Student: A tryptophan near the target's tail stands out in this site. The target is a bacterial oxidative damage protection protein, and the binder is a nanobody, numbered sequentially rather than by an antibody scheme.

Target: MPEADPNRLVHCKKLDRELPGLAKPPFPTDLGKFVYENVSKEAWDLWLQESVRYINTYRVDLSSREGTEFMMKQLRIWLGLEEGEQAATAWTPPEE

Starting binder: QVQLVESGGGMVQPGGSLRLSCAASGFDLDDYAMSWVRRAPGKGPEWVSTILPGLDLASYAESVEGRFTISRDNAKNTLYLQMNSLKPEDTALYYCAKKRLRLSRGRYDYWGQGTQVTVSS

Computed backbone of the complex, before any changes:
Amino acid sequence: MPEADPNRLVHCKKLDRELPGLAKPPFPTDLGKFVYENVSKEAWDLWLQESVRYINTYRVDLSSREGTEFMMKQLRIWLGLEEGEQAATAWTPPEE
Amino acid sequence: QVQLVESGGGMVQPGGSLRLSCAASGFDLDDYAMSWVRRAPGKGPEWVSTILPGLDLASYAESVEGRFTISRDNAKNTLYLQMNSLKPEDTALYYCAKKRLRLSRGRYDYWGQGTQVTVSS
């Protein structure tokens, strides 16, 4: 679990406040860099709590590629980068 | 006031290209996740692409990946969708949509009138 850096404040785009960020990116990818720059430790802990629910509900095998890919997809959905199934049905476009 | 105005649609032959624009006013595009969504005749809305605020990290629906590119120009406060290798299946009304919160799953609070893309021979 990445530690906070209390001396490095980020504008947390999840909580919309200036808060301590992570000490380092949680992954070496562009997604990890995005989290490092835009998501606070506090918000990241909320994601980690939610991720445990997915692991338990779907019996995710974190040692497998399929389990890892599933969890990364859920993270992308949590960040708003990707749409989940419910997003398509939640549309209320303007009247024609 | 928040407004989104799409443009750049039109008629094009299969294999052709179009670039859609979405001019935004009332907010900064770089502060919110922005998406393109399309609605084909007789079908419900289909998500096409999202770009995140701050860092230009983007994602695409599987059906368009490799052919479409989302981008934004912060100086003009304008979102783009470059569409290459167009197919008849891409025929739809294309909407630019703003996420209600800076980072959130699913919820859009504003979109434009849409711009029509028609791909036919």
């Amino acid at each position: 679990m990445p530690e906070a850096d209390p001396n490095r404040l980020v504008h947390c785009k999840k909580l919309d406040r200036e808060l301590p960020g992570l000490a380092k990116p949680p992954f070496p990818t562009d997604l990890g860099k995005f989290v490092y720059e835009n998501v606070s430790k506090e918000a990241w802990d909320l994601w980690l709590q939610e991720s445990v629910r997915y692991i338990n509900t779907y019996r995710v095998d974190l040692s497998s590629r399929e389990g890892t890919e599933f969890m990364m997809k859920q993270l992308r959905i949590w960040l708003g980068l990707e749409e989940g199934e419910q997003a398509a049905t939640a549309w209320t476009p303007p009247e024609e | 006031q928040v407004q989104l105005v799409e443009s750049g649609g039109g008629m094009v032959q299969p294999g052709g290209s179009l670039r859609l624009s979405c001019a935004a006013s009332g907010f900064d595009l770089d502060d919110y996740a922005m998406s393109w969504v399309r609605r084909a005749p007789g079908k419900g809305p289909e998500w096409v692409s999202t770009i995140l605020p701050g860092l230009d990290l983007a994602s695409y629906a599987e059906s368009v990946e490799g052919r479409f590119t989302i981008s934004r120009d912060n100086a003009k406060n304008t979102l783009y969708l470059q569409m290459n290798s167009l197919k008849p299946e891409d025929t739809a009304l294309y909407y630019c949509a703003k996420k209600r919160l800076r980072l959130s799953r699913g919820r859009y609070d504003y979109w434009g009138q849409g711009t029509q893309v028609t791909v036919s021979s």

How do they meet?

Tutor: That tryptophan, Trp91, lies against the binder's framework. CDR2 covers target Phe34 and Leu81, while CDR3 reaches target Lys13, Asp16 and Glu83. All structures and outcomes here come from comparing computed models, not from measurement.

Student: Binder Ser59 in CDR2 touches target Leu81 and hydrogen-bonds to its backbone, while Arg105 in CDR3 rests on target Ile77. Would Ser59→Lys/Arg105→Leu be a step backward?

Tutor: Yes, predicted binding worsens sharply, and no reliable pose emerges. Lysine may be too long to keep serine's hydrogen bond, though either edit could be responsible.

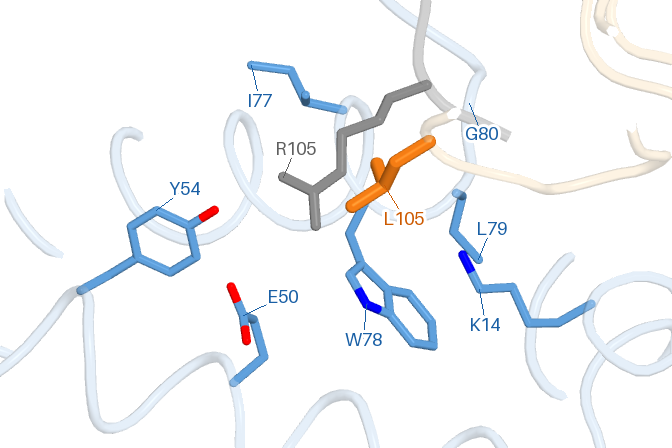
Arg105→Leu, with the old side chain gray, the new one orange, and target residues including Ile77 and Trp78 blue. Here and below, any dashes link polar atoms that lie close in one sampled model; the text counts only contacts that most of the models share.

Student: Leu57 in CDR2 contacts target Asp30, Leu31, Phe34 and Leu81. Tyr108 in CDR3 lies against target Trp91 and hydrogen-bonds to Glu83. Does Leu57→Tyr/Tyr108→Trp strengthen the hold?

Tutor: No, modelled binding gets weaker, and the placement is uncertain. Both side chains grow, so crowding is plausible, and tryptophan lacks tyrosine's hydroxyl.

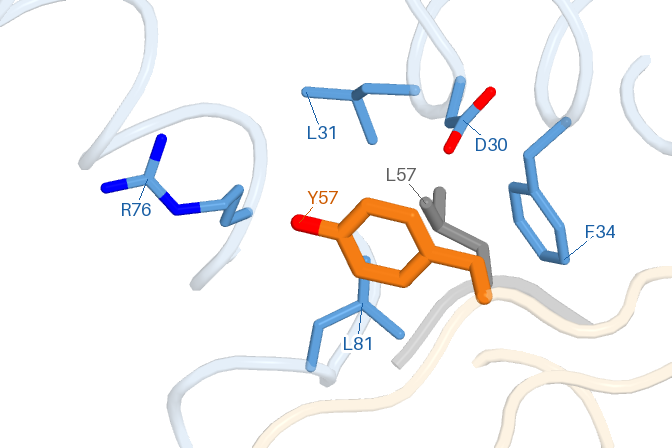
Leu57→Tyr beside target Asp30, Leu31, Phe34 and Leu81.

Student: Leu52 in CDR2 sits against target Phe34 and Leu81. Characterise Leu52→Gly/Tyr108→Lys, which also replaces that tyrosine.

Tutor: Unfavourable: predicted binding suffers. There is no dependable pose to inspect, but removing both a leucine side chain and an aromatic ring probably costs hydrophobic contact.

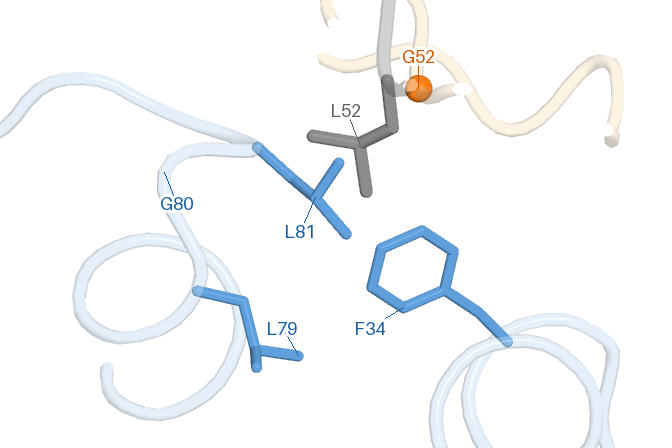
Leu52→Gly near target Phe34, Leu79 and Leu81.

Student: Leu55 in CDR2 touches target Lys33 and Phe34, and Arg102 in CDR3 forms a salt bridge with target Asp16. Is Leu55→Ile/Arg102→His worth it?

Tutor: Probably, yes. A gain in binding is predicted, and both edits enter the running best. Ile55 keeps target Phe34, His102 leans on target Lys13, and binder Pro53 now also reaches Phe34. Closer packing may outweigh the lost salt bridge, though neither edit can be credited alone.

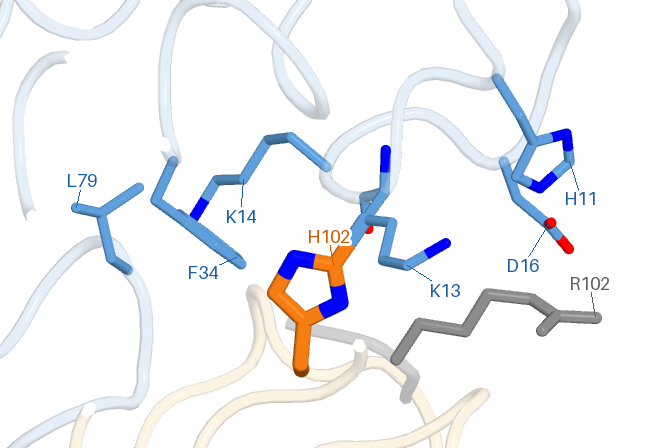
Arg102→His among target Lys13, Lys14 and Asp16.

Student: Binder Leu57 now touches target Leu31 and Leu81, and Lys99 in CDR3 makes a salt bridge with target Glu83. Verdict on Leu57→Arg/Lys99→Ser?

Tutor: Severely detrimental in the prediction, with no trustworthy pose. One edit puts a charge beside leucines and the other removes Glu83's charged partner, so both could hurt.

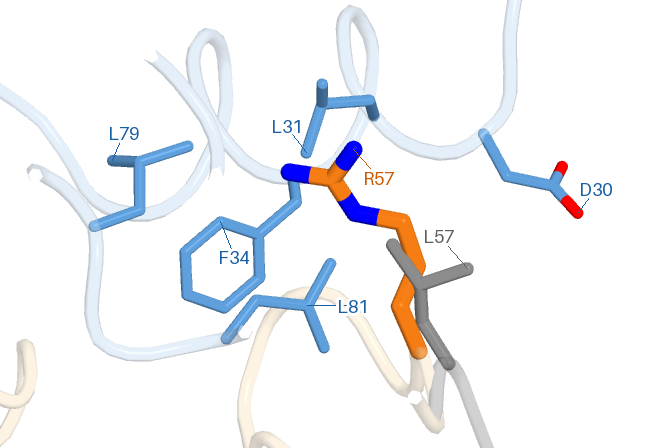
Leu57→Arg laid onto the earlier pose, near target Leu31, Phe34 and Leu81.

Student: Thr50 in CDR2 touches target Leu81. Would Thr50→Tyr/Lys99→Asn, again changing the lysine paired with target Glu83, be a step backward?

Tutor: Yes, computed binding is far worse, and the binder cannot be placed reliably. Tyrosine may not fit threonine's space, and neutral asparagine cannot form a salt bridge.

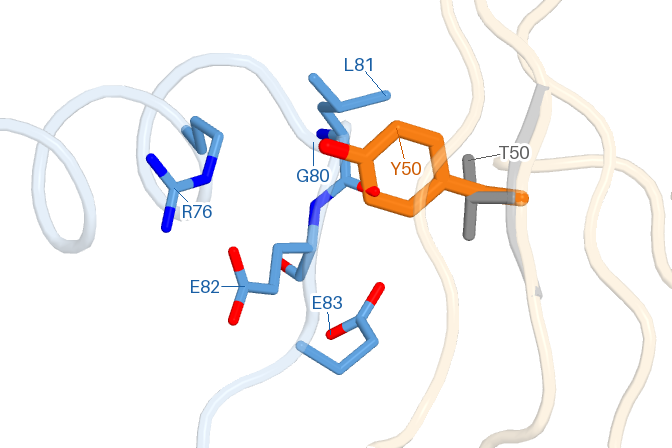
Thr50→Tyr laid onto the earlier pose, near target Leu81, Glu82 and Glu83.

Student: With Thr50 on target Leu81 and Arg105 on target Ile77, does Thr50→Asn/Arg105→His strengthen the hold?

Tutor: No, predicted binding stays roughly where it was, so neither edit is kept. His105 still touches Ile77. Asn50 hydrogen-bonds to target Glu83 and the backbone of Gly80 and Leu81, but binder Tyr108 loses its bond to Glu83. The gains and losses may cancel.

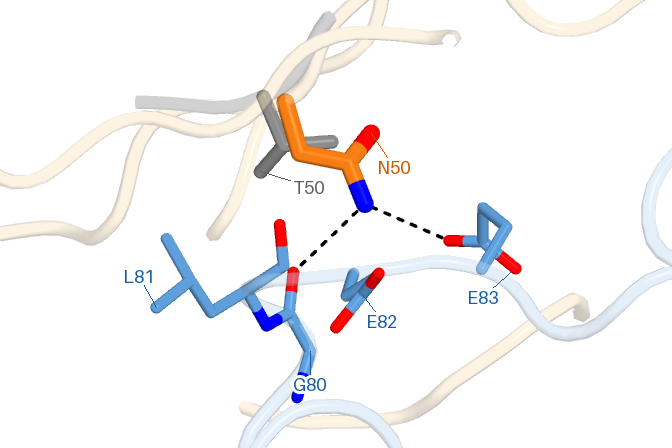
Thr50→Asn beside target Gly80, Leu81 and Glu83.

Student: Characterise Leu52→Ile alone, at the contact with target Phe34 and Leu81.

Tutor: Unfavourable: binding is expected to suffer, and the pose becomes uncertain. Isoleucine matches leucine's size but branches nearer the backbone, which suggests that shape matters here.

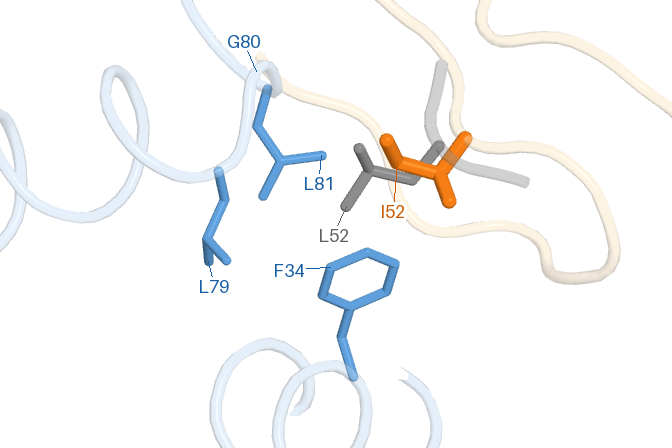
Leu52→Ile near target Phe34 and Leu81.

Student: What about Leu52→Phe, against those same target residues? Worth it?

Tutor: Probably not; binding is predicted to fall steeply. No clear pose results, but the rigid ring may be too large for a space that suits leucine.

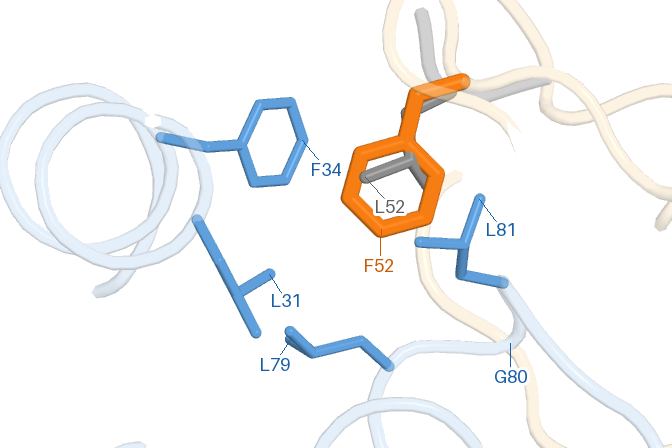
Leu52→Phe near target Leu31, Phe34 and Leu81.

Student: Leu103 in CDR3 currently touches target Lys13. Verdict on the pair Leu52→Phe/Leu103→Tyr?

Tutor: Strongly detrimental to predicted binding, again without a reliable pose. Phe52 does much harm alone, so this trial shows only that Tyr103 fails to rescue it.

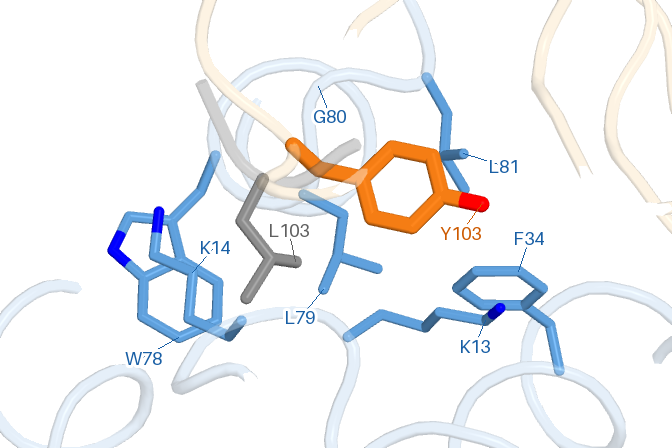
Leu103→Tyr among target Lys13, Lys14, Phe34 and Leu79.

Student: In CDR3, Gly106 hydrogen-bonds through its backbone to target Glu83, and Arg107 has no lasting target contact. Would Gly106→His/Arg107→Ser be a step backward?

Tutor: No, a predicted step forward, and both edits join the running best. The pose shifts, with His106 touching target Gly80 and hydrogen-bonding to the backbone of Ile77 and Trp78. Binder Lys99 gains a bond to the Gly80 backbone, and binder Leu101 meets target Lys14 and Leu79. The loop may sit better this way, though the edits' shares cannot be separated.

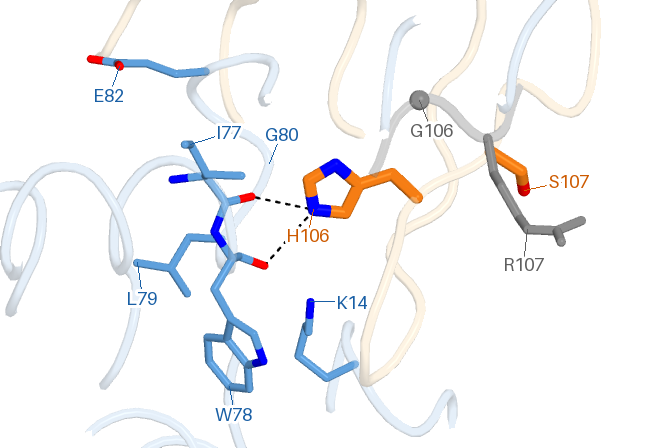
Gly106→His/Arg107→Ser, with the old binder laid onto the new pose, near target Ile77, Trp78 and Gly80.

Student: Arg100 in CDR3 now forms a salt bridge with target Asp16. Does Arg100→Asn strengthen the hold?

Tutor: Yes, it strengthens modelled binding and is carried forward. Asn100 has no stable target contact itself. Elsewhere, binder Arg39 gains a salt bridge with target Glu95, Pro45 meets target Thr92, and Pro53 regains target Lys13. Binder Leu101 stops packing against target Lys14 and Leu79, and His102 loses a backbone bond to Lys14. The benefit seems indirect, perhaps from the binder settling differently.

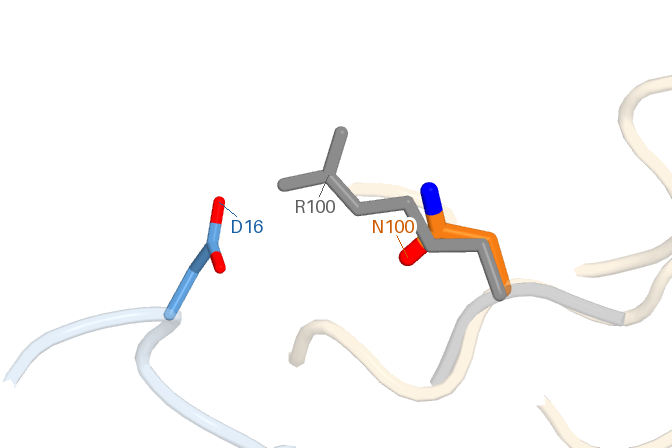
Arg100→Asn with target Asp16.

Student: In CDR3, Leu101 touches target Lys13 and makes a backbone hydrogen bond to Lys14, while Ser107 just grazes target Ala90. Characterise Leu101→Tyr/Ser107→Glu.

Tutor: Very unfavourable: predicted binding suffers greatly. Neither new residue keeps a steady contact. Binder His102 loses target Leu15, Leu103 loses its backbone bond with target Lys14, and Pro45 leaves target Thr92. The bulkier ring may dislodge the loop, or glutamate may suit this acidic site poorly.

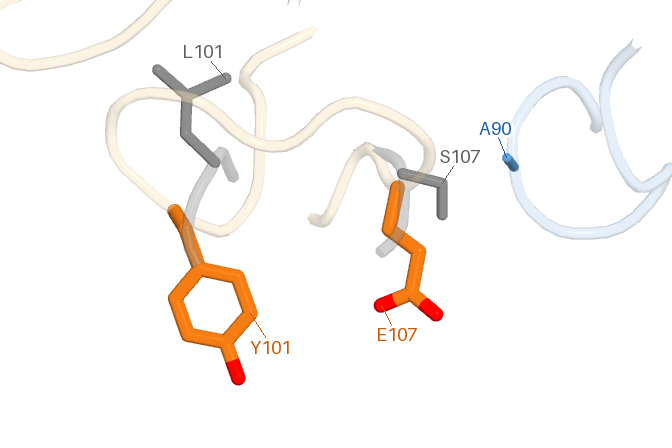
Leu101→Tyr/Ser107→Glu, with the old binder laid onto the new pose, and target Ala90.

Student: Binder Tyr108 still hydrogen-bonds to target Glu83 and lies against it and Trp91. Is Tyr108→Val worth it?

Tutor: Probably not; binding is predicted to fall. Val108 only brushes Trp91 and loses Glu83, so it is probably too short. Binder Trp47 also leaves Trp91, and Lys99 stops packing against target Gly80. A new bond from binder Tyr95 to the target's Pro94 backbone apparently does not compensate.

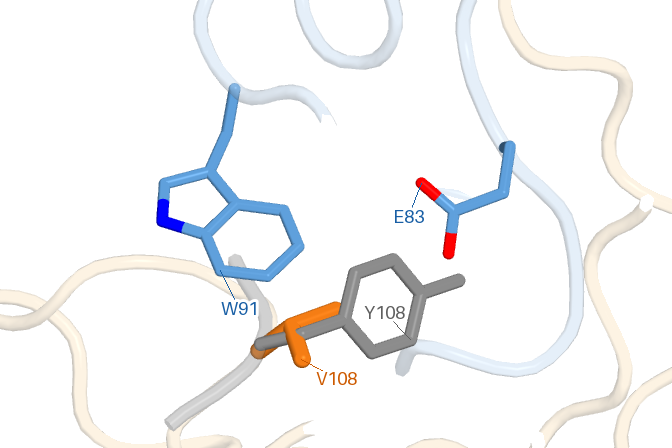
Tyr108→Val beside target Glu83 and Trp91.

Student: Binder Thr50 and Leu52 both touch target Leu81, and Leu52 also meets Phe34. Verdict on Thr50→Ala/Leu52→Arg?

Tutor: Highly detrimental by prediction, with no convincing pose. Arginine probably fits this hydrophobic patch badly, and alanine may give up some contact too.

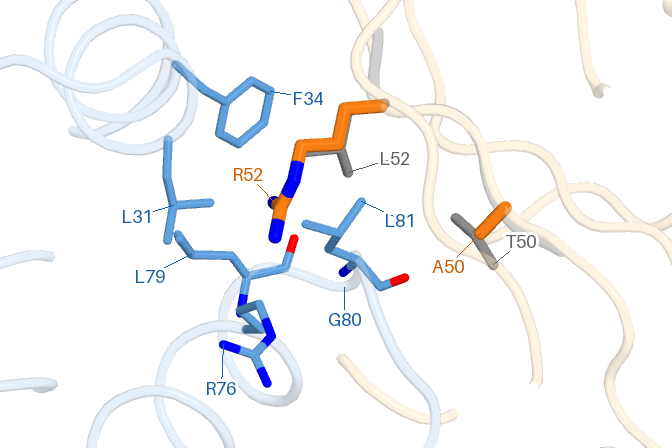
Thr50→Ala/Leu52→Arg laid onto the earlier pose, near target Phe34 and Leu81.

Student: Binder Leu57 contacts target Asp30, Leu31 and Leu81, and Tyr108 spans target Glu83 and Trp91. Would Leu57→Ile/Tyr108→Leu be a step backward?

Tutor: Yes, computed binding worsens. Ile57 keeps the same partners, while Leu108 retains Trp91 but loses Glu83. Binder Trp111 gains a bond to the target's Thr92 backbone, but Arg39 and Pro45 lose target Glu95 and Thr92. Given the valine trial, the missing tyrosine is the likelier cause.

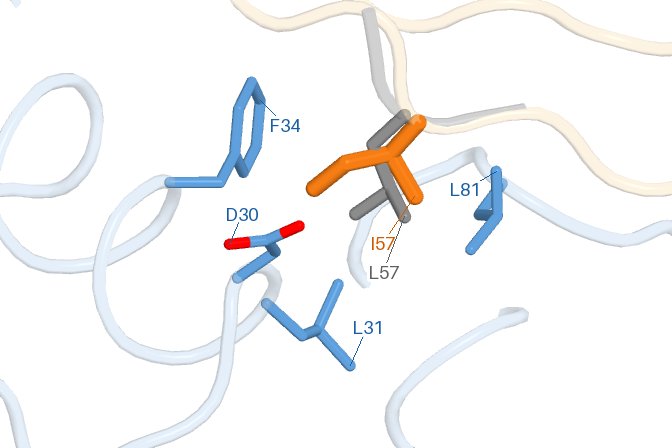
Leu57→Ile beside target Asp30, Leu31 and Leu81.

Student: Which design ranks highest overall?

Tutor: The one carrying Leu55→Ile/Arg100→Asn/Arg102→His/Gly106→His/Arg107→Ser. It is predicted to bind far better than the start, with moderate confidence in its interface.

Its sequence: QVQLVESGGGMVQPGGSLRLSCAASGFDLDDYAMSWVRRAPGKGPEWVSTILPGIDLASYAESVEGRFTISRDNAKNTLYLQMNSLKPEDTALYYCAKKNLHLSRHSYDYWGQGTQVTVSS

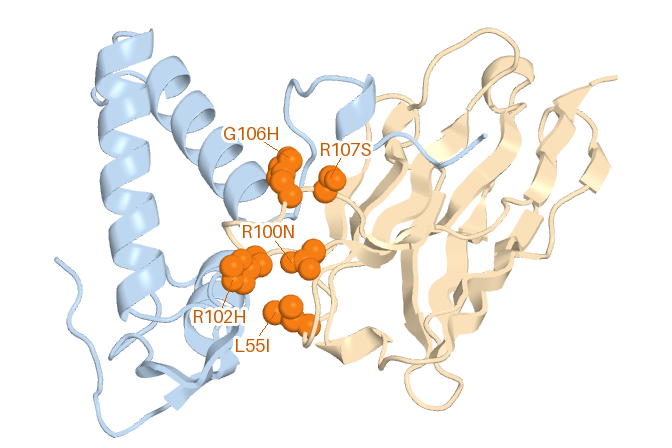
The whole final complex, with the target pale blue, the binder pale orange, and side chains that differ from the start as orange spheres.

Student: So what does this target want from a binder?

Tutor: The predictions favor closely fitted aliphatic side chains over target Leu31, Phe34 and Leu81. Binder Leu52 has the clearest support, alongside Ile55 and Leu57, with small polar residues at 50 and 59. Target Glu83 pairs with binder Lys99 and Tyr108, whose ring also meets target Trp91. The framework's Val37, Pro45, Trp47 and Trp111 surround that tryptophan, though no trial varies them.

In CDR3, the favored design lays Leu101, His102 and Leu103 along target Lys13 to Leu15, and His106 ends up hydrogen-bonded to target Gln86. Salt bridges to target Asp16 appear dispensable.

The predictions argue against reshaping binder Leu52 or shortening Tyr108. Less directly, since those edits come in pairs, they also disfavor removing Lys99, enlarging Leu101, or putting charges or large rings against the target's hydrophobic patch.